A binder for this site must cover exposed leucines, prolines and aromatic rings while accommodating the acidic side chains and backbone polar groups among them. The surface, assembled from helices, strands and loops, belongs to a PemK/MazF family toxin of a type II toxin-antitoxin system from Microbacterium.

Target sequence: MTVPIRLGGLYWVPDSAVSLPPRTLKERTLHPKRPFLVISNDEVNTAEEWPIVLGFPLTTSHDFATSFCVKLERGVCPLPEECWVQVPLLQPLAKTKLVEYVGPLAANFVEEVKLKLVTYTDNLS

The starting design is a 79-residue minibinder with three helices: MRERLRRFARGLFEGNPEFRRLLVEYLFEFLDWVGRRWEEFKRGGRRSPEEIEREAEELLERHRRLSEDISRKALEEVQ

Folding the sequences together gives this model.
Amino acid sequence: MTVPIRLGGLYWVPDSAVSLPPRTLKERTLHPKRPFLVISNDEVNTAEEWPIVLGFPLTTSHDFATSFCVKLERGVCPLPEECWVQVPLLQPLAKTKLVEYVGPLAANFVEEVKLKLVTYTDNLS
Amino acid sequence: MRERLRRFARGLFEGNPEFRRLLVEYLFEFLDWVGRRWEEFKRGGRRSPEEIEREAEELLERHRRLSEDISRKALEEVQ
């Protein structure tokens, strides 16, 4: 049985299923799962036999919180601690890797994520 | 130590124009790939879901290798 998938939804995914920057200089706590924000449109998300979504991993690591990340303070989303949407890490993910629905990200944050993606990809700088 | 880690992260994502350019080129290649496969799918394309998933994983592996190369170079610049 598949998890319902929607634009702006947050999902737990296996940590091994996402592409992340290589290890930092600092040892981190190992986590078996990580939040992932789906940004693909719902035509894609609901298409039978289309196997992937587009989205961004989240991190709780302040050290990877750059100006192109979107900060989600504690209490803004249904996650237990503050985290950052890693906009530069937009990537495909198999729908079967979306293990558990966390909850929706409020629309204003989804729009901020979209704007940061546009800014990040802007070659005028 | 914390400042060194921030400089490292900035080098990966915002503070080194060459690193940003490489990552953005990857993103455009990725988005082009997704768009083409999606349009084929909508037209009744013959690629199986399993093939599309394999291609996506290959693109993720390219991203992992690119990120490793960038991280190595960024770490050298911090030291």

All structures and binding outcomes here are computed predictions, not measurements. Each step alters the template, meaning the best design so far, and only a variant that ranks higher replaces it. Changed residues belong to the binder, and the partners they touch belong to the target.

We begin with Phe41Leu in helix 2, where the ring rests against target Ala47, Glu49 and Trp50. The variant ranks about level with the template. Leucine keeps only Glu49, which suggests that the ring is dispensable, although contacts also shift elsewhere.

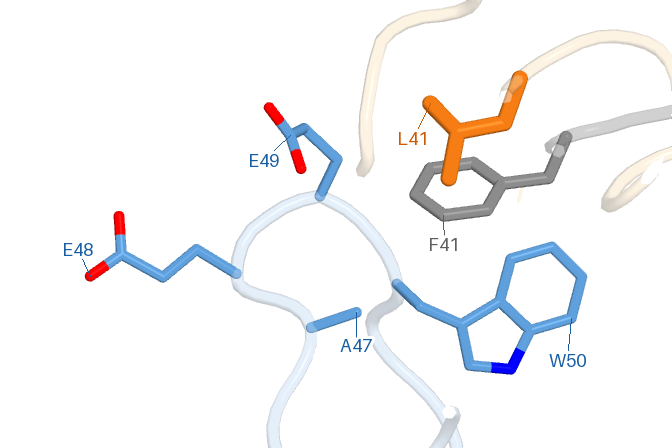
Phe41Leu, with the old side chain gray, the new one orange, and target Ala47, Glu48, Glu49 and Trp50 blue. Dashes in these pictures mark polar contacts in a single prediction; the discussion ignores those that don't recur across predictions.

The next step pairs Arg20Phe in helix 2 with Ala56Asp in helix 3. Arg20 lies against target Phe68 and Tyr120 and hydrogen-bonds to the backbone of Thr119, Tyr120 and Asp122, while Ala56 touches Pro92. This design ranks far lower and cannot be placed reliably on the target. Lost hydrogen bonds, a charge beside a nonpolar proline, or both may be responsible.

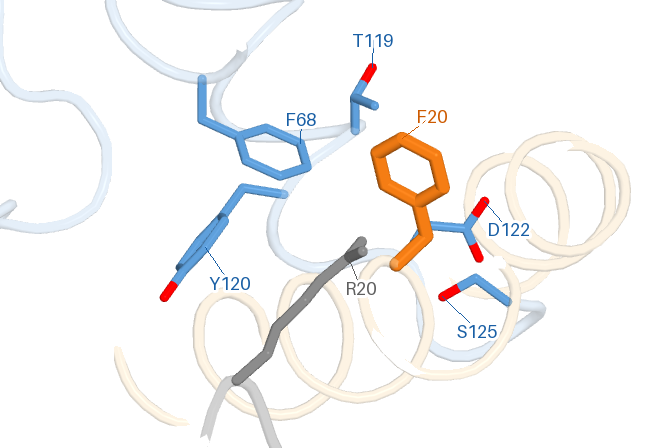
Arg20Phe laid onto the template's pose, near target Phe68, Thr119, Tyr120 and Asp122.

Arg2Pro in helix 1 comes with Leu31Tyr in helix 2. Arg2 forms a salt bridge with target Asp63, and Leu31 grazes Leu54 and Leu90. The pair ranks lower. Proline has no lasting partner, while tyrosine meets Leu90. Proline may disturb the start of the helix, or the larger ring may fit poorly.

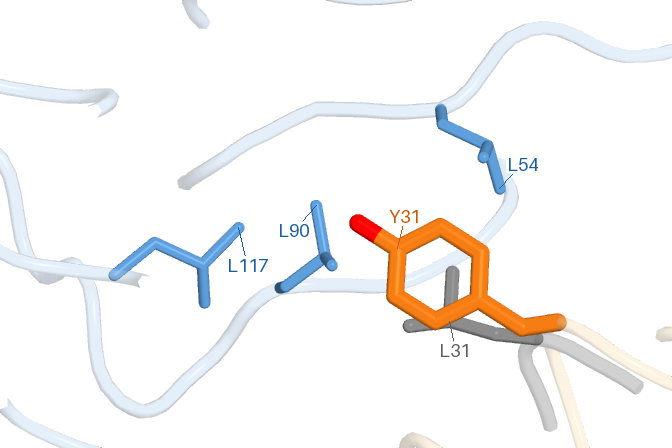
Leu31Tyr beside target Leu54, Leu90 and Leu117.

Leu23Ile and Leu27Ile alter neighboring turns of helix 2. Leu23 only brushes target Tyr120, whereas Leu27 sits against Leu90 and Tyr120. The variant ranks higher and becomes the template. Both isoleucines contact Pro88 and Tyr120, Ile27 also reaches Leu90, Leu117 and Thr121, and the backbone of binder Phe13 gains a hydrogen bond to Tyr120. Leucine and isoleucine are isomers, so the joint gain probably reflects shape.

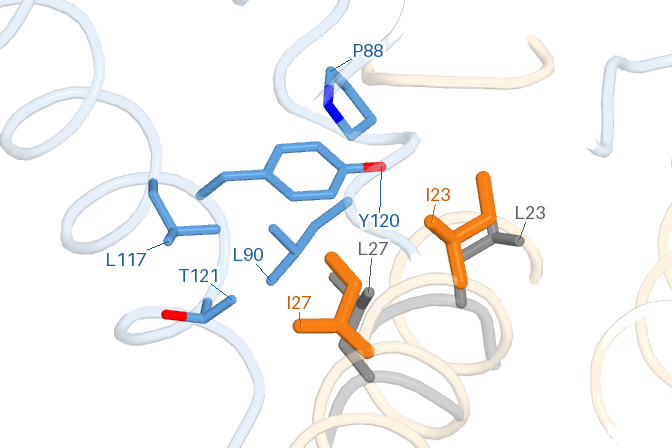
Leu23Ile and Leu27Ile with target Pro88, Leu90, Leu117, Tyr120 and Thr121.

Arg37Glu in helix 2 accompanies Leu75Ile in helix 3. Arg37 leans on target Trp50, and Leu75 skims Thr24 and Leu25. Together they rank lower. Glutamate still meets Trp50, but isoleucine holds no partner. One possible reason is that an aromatic ring in an acidic loop prefers a positive neighbor.

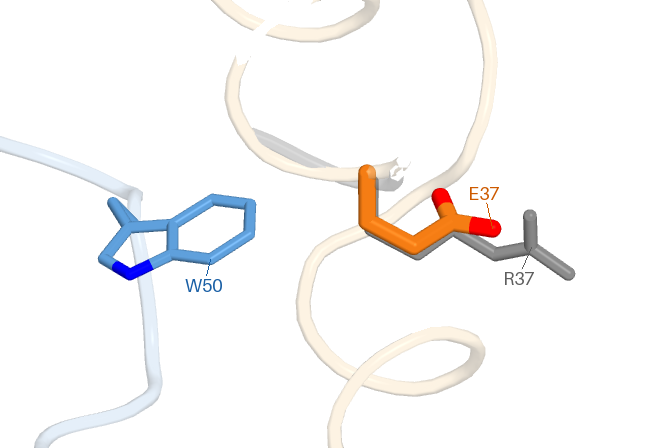
Arg37Glu beside target Trp50.

Arg2Gln changes only the arginine that pairs with target Asp63. The ranking is essentially unchanged. Glutamine makes no persistent contact, so the salt bridge appears expendable, and its loss alone is unlikely to explain the earlier result with proline.

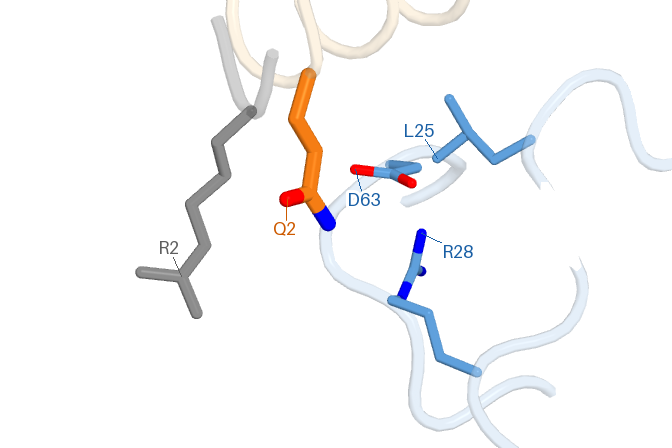
Arg2Gln near target Leu25, Arg28 and Asp63.

Leu60Ala shortens a helix 3 side chain that lies against target Gln91. It ranks lower. Alanine merely grazes Ser19, and binder Phe13 and Ile23 each lose a contact, suggesting that leucine's bulk helps seat the wider interface.

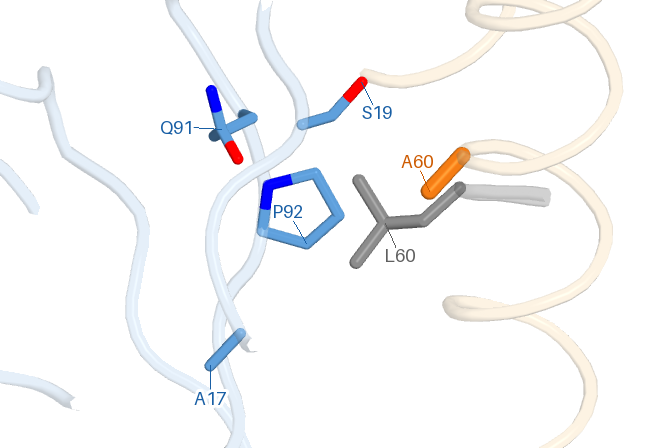
Leu60Ala with target Ser19, Gln91 and Pro92.

Now consider Tyr26Phe with Ile27Asp, both in helix 2. Tyr26 has no regular partner, while Ile27 covers the patch around target Leu90, Leu117 and Tyr120. The result ranks lower. Phe26 remains unengaged, and Asp27 retains only Leu90. Burying a carboxylate among nonpolar groups is the likelier cost, though the changes are not separated.

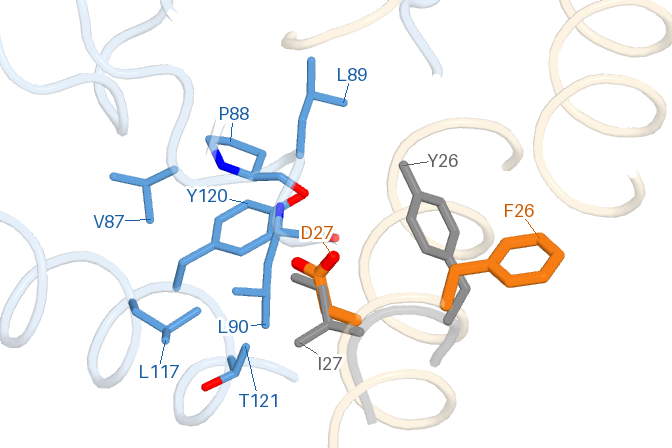
Tyr26Phe and Ile27Asp near target Pro88, Leu90, Leu117 and Tyr120.

Arg20Ala replaces the arginine that now touches target Phe68, Tyr120 and Leu124 and bonds to the backbone of Thr119 and Tyr120. Alanine ranks lower. It scarcely reaches Tyr120 and Leu124, so arginine's length and hydrogen-bond donors probably matter, consistent with the phenylalanine variant.

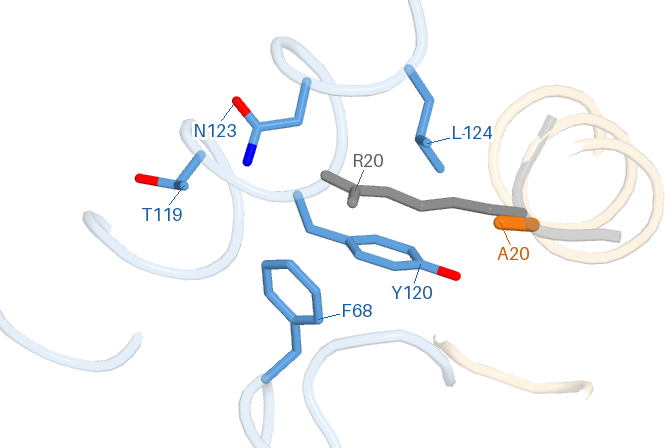
Arg20Ala with target Phe68, Thr119, Tyr120 and Leu124.

Glu14Lys in helix 1 is combined with Ala56Leu. Glu14 hydrogen-bonds to target Ser67 and touches Phe68, and Ala56 brushes target Ile52. The design ranks about the same. Lysine loses those partners, while leucine settles against target Ile52, Pro92, Leu93 and Ala94. A loss and a gain may cancel, or neither may matter much.

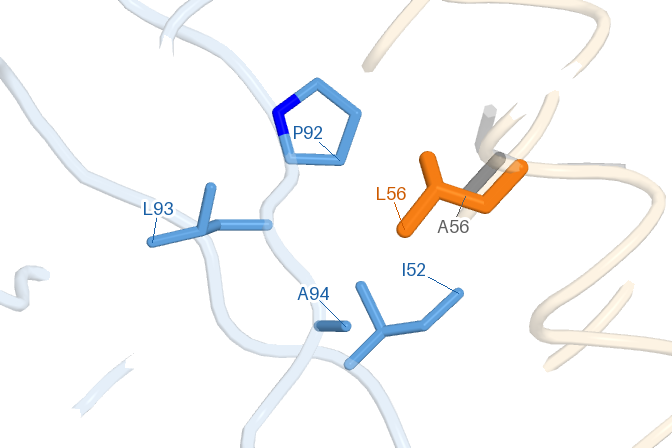
Ala56Leu among target Ile52, Pro92, Leu93 and Ala94.

Ser67Leu changes a serine of the binder's helix 3 that lightly touches target Leu20, Pro21 and Pro22. This step ranks higher and is carried forward. Leucine nestles against Leu20, Pro21 and Leu89, plausibly covering nonpolar loop surface that the small, polar serine leaves open.

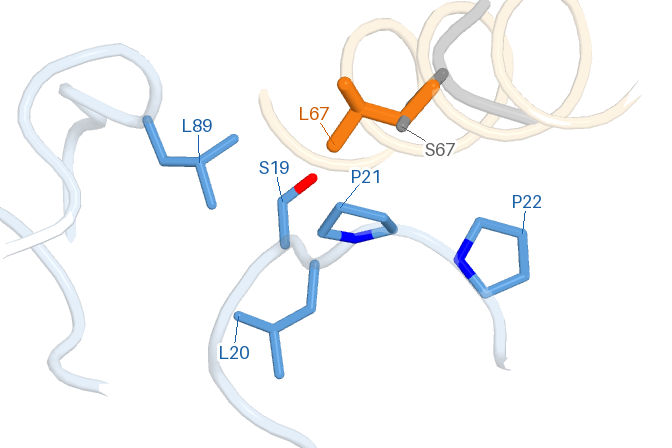
Ser67Leu with target Leu20, Pro21, Pro22 and Leu89.

Phe8Tyr adds a hydroxyl to a helix 1 ring that contacts target Phe64. The ranking hardly moves. Tyrosine keeps that contact, and its hydroxyl seems to contribute little.

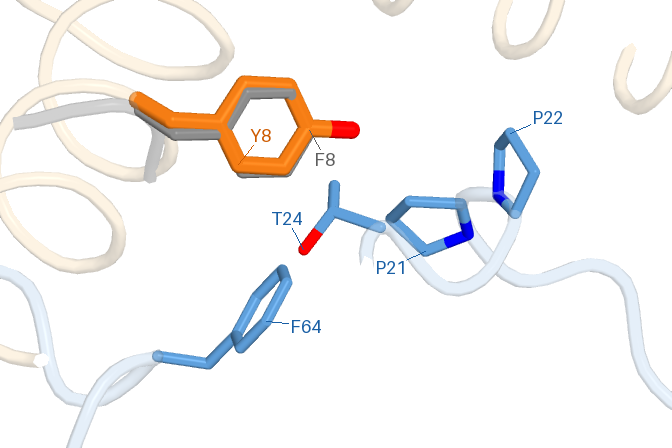
Phe8Tyr near target Pro21, Pro22 and Phe64.

Phe8Trp revisits that ring together with Val24Ala in helix 2, where valine touches target Tyr120 and Thr121. This combination ranks lower. Tryptophan still meets Phe64, while alanine keeps Thr121 and trades Tyr120 for Leu124. Looser packing at Tyr120 may be the cause, but tryptophan's bulk cannot be excluded.

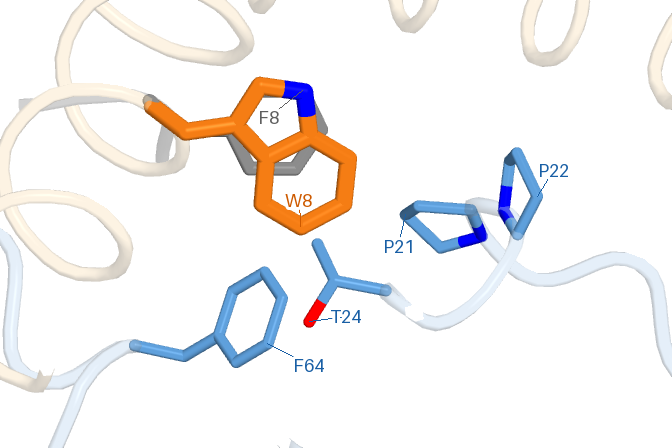
Phe8Trp near target Pro21, Pro22 and Phe64.

Arg10Gln in helix 1 is paired with Val24Pro. Arg10 just reaches target Thr66, and Val24 again starts against Tyr120 and Thr121. The variant ranks lower than the template. Glutamine grazes His62 and Asp63, and proline keeps only Tyr120. Lacking a backbone NH, proline may distort helix 2, although its effect is not isolated.

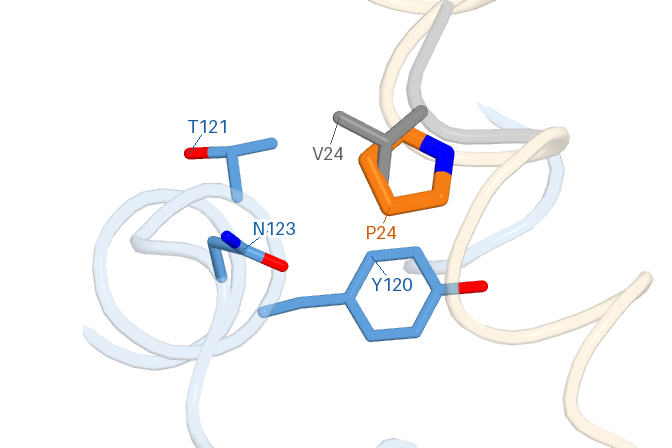
Val24Pro beside target Tyr120, Thr121 and Asn123.

Trp38Phe and Phe41Met both lie in helix 2. Trp38 covers target Glu43, Val44, Ala47 and Trp50, and Phe41 meets Ala47, Glu49 and Trp50. The pair ranks roughly even with the template. Phe38 preserves tryptophan's partners and Met41 keeps Glu49 and Trp50, so this region appears tolerant of different shapes.

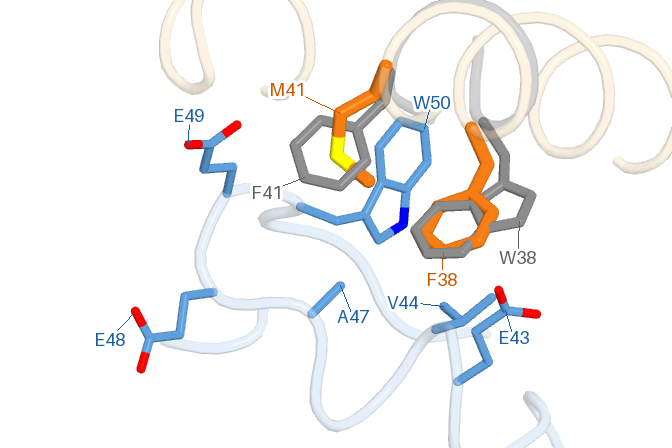
Trp38Phe and Phe41Met with target Glu43, Val44, Ala47, Glu49 and Trp50.

Phe30Met replaces a helix 2 ring lying across target Leu54, Leu90, Gln91 and Pro92. No clear change in rank follows. Methionine reaches the same residues, suggesting that nonpolar bulk suffices without aromaticity.

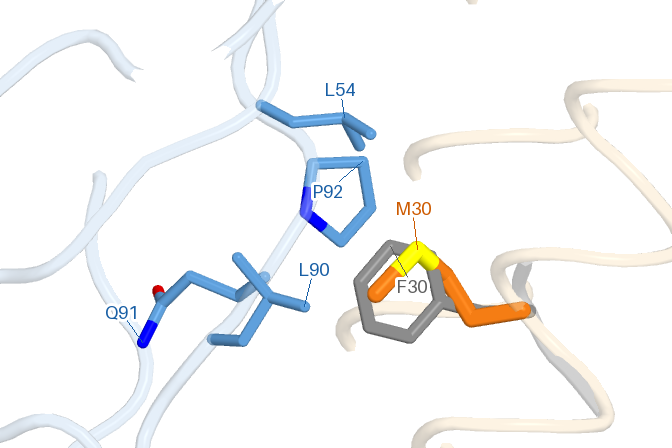
Phe30Met with target Leu54, Leu90, Gln91 and Pro92.

Glu29Ile in helix 2 comes with Glu68Arg in helix 3. Glu29 has no stable partner, and Glu68 rests on target Pro22. The design ranks higher, and both changes enter the template. Ile29 stays unengaged and Arg68 only brushes Pro22, so the contacts do not explain the gain.

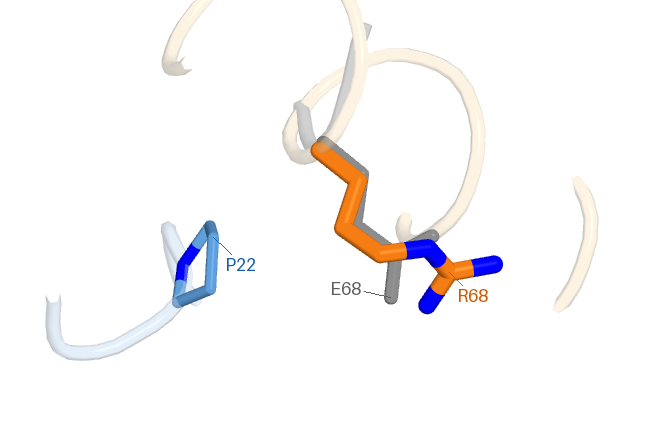
Glu68Arg beside target Pro22.

Trp38Arg puts a charge in place of the ring covering target Glu43, Val44, Ala47 and Trp50. It ranks on a par with the template. Arginine keeps Trp50 and forms a salt bridge with Glu43, which may offset the lost packing.

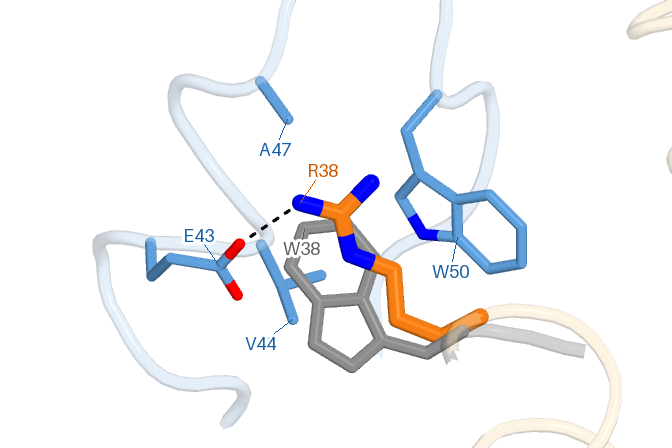
Trp38Arg with target Glu43, Val44, Ala47 and Trp50.

The best design carries Leu23Ile, Leu27Ile, Glu29Ile, Ser67Leu and Glu68Arg. It ranks far higher than the start, and its interface is predicted with confidence.

Final sequence: MRERLRRFARGLFEGNPEFRRLIVEYIFIFLDWVGRRWEEFKRGGRRSPEEIEREAEELLERHRRLLRDISRKALEEVQ

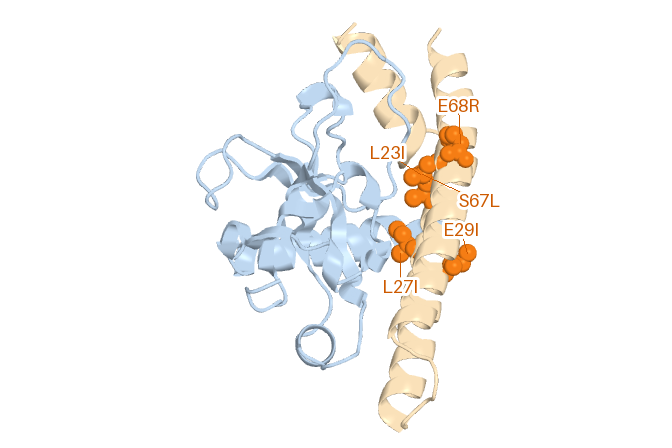
The final complex, with the target pale blue, the binder pale orange, and side chains that differ from the start as orange spheres.

For this target, the predictions favor closely fitted nonpolar side chains supported by a polar anchor. Binder Ile23 and Ile27, favored as a pair, cover the patch around target Pro88, Leu90 and Tyr120, with binder Val24 alongside. Binder Arg20 supplies the reach and donors to bond with the target backbone at Tyr120. On helix 3, leucine is preferred to alanine at position 60, against target Gln91, and to serine at 67, against target Leu20, Pro21 and Leu89. Binder Ile29 and Arg68 are also favored together, for reasons that remain unclear.

Binder positions 2, 8, 30, 38 and 41 each accept an alternative with little predicted effect. The predictions argue against trimming positions 20 or 60 to alanine. Less firmly, because the evidence comes from paired changes, they also argue against acidic side chains at 27, 37 and 56, alanine at 24, and proline within the helices.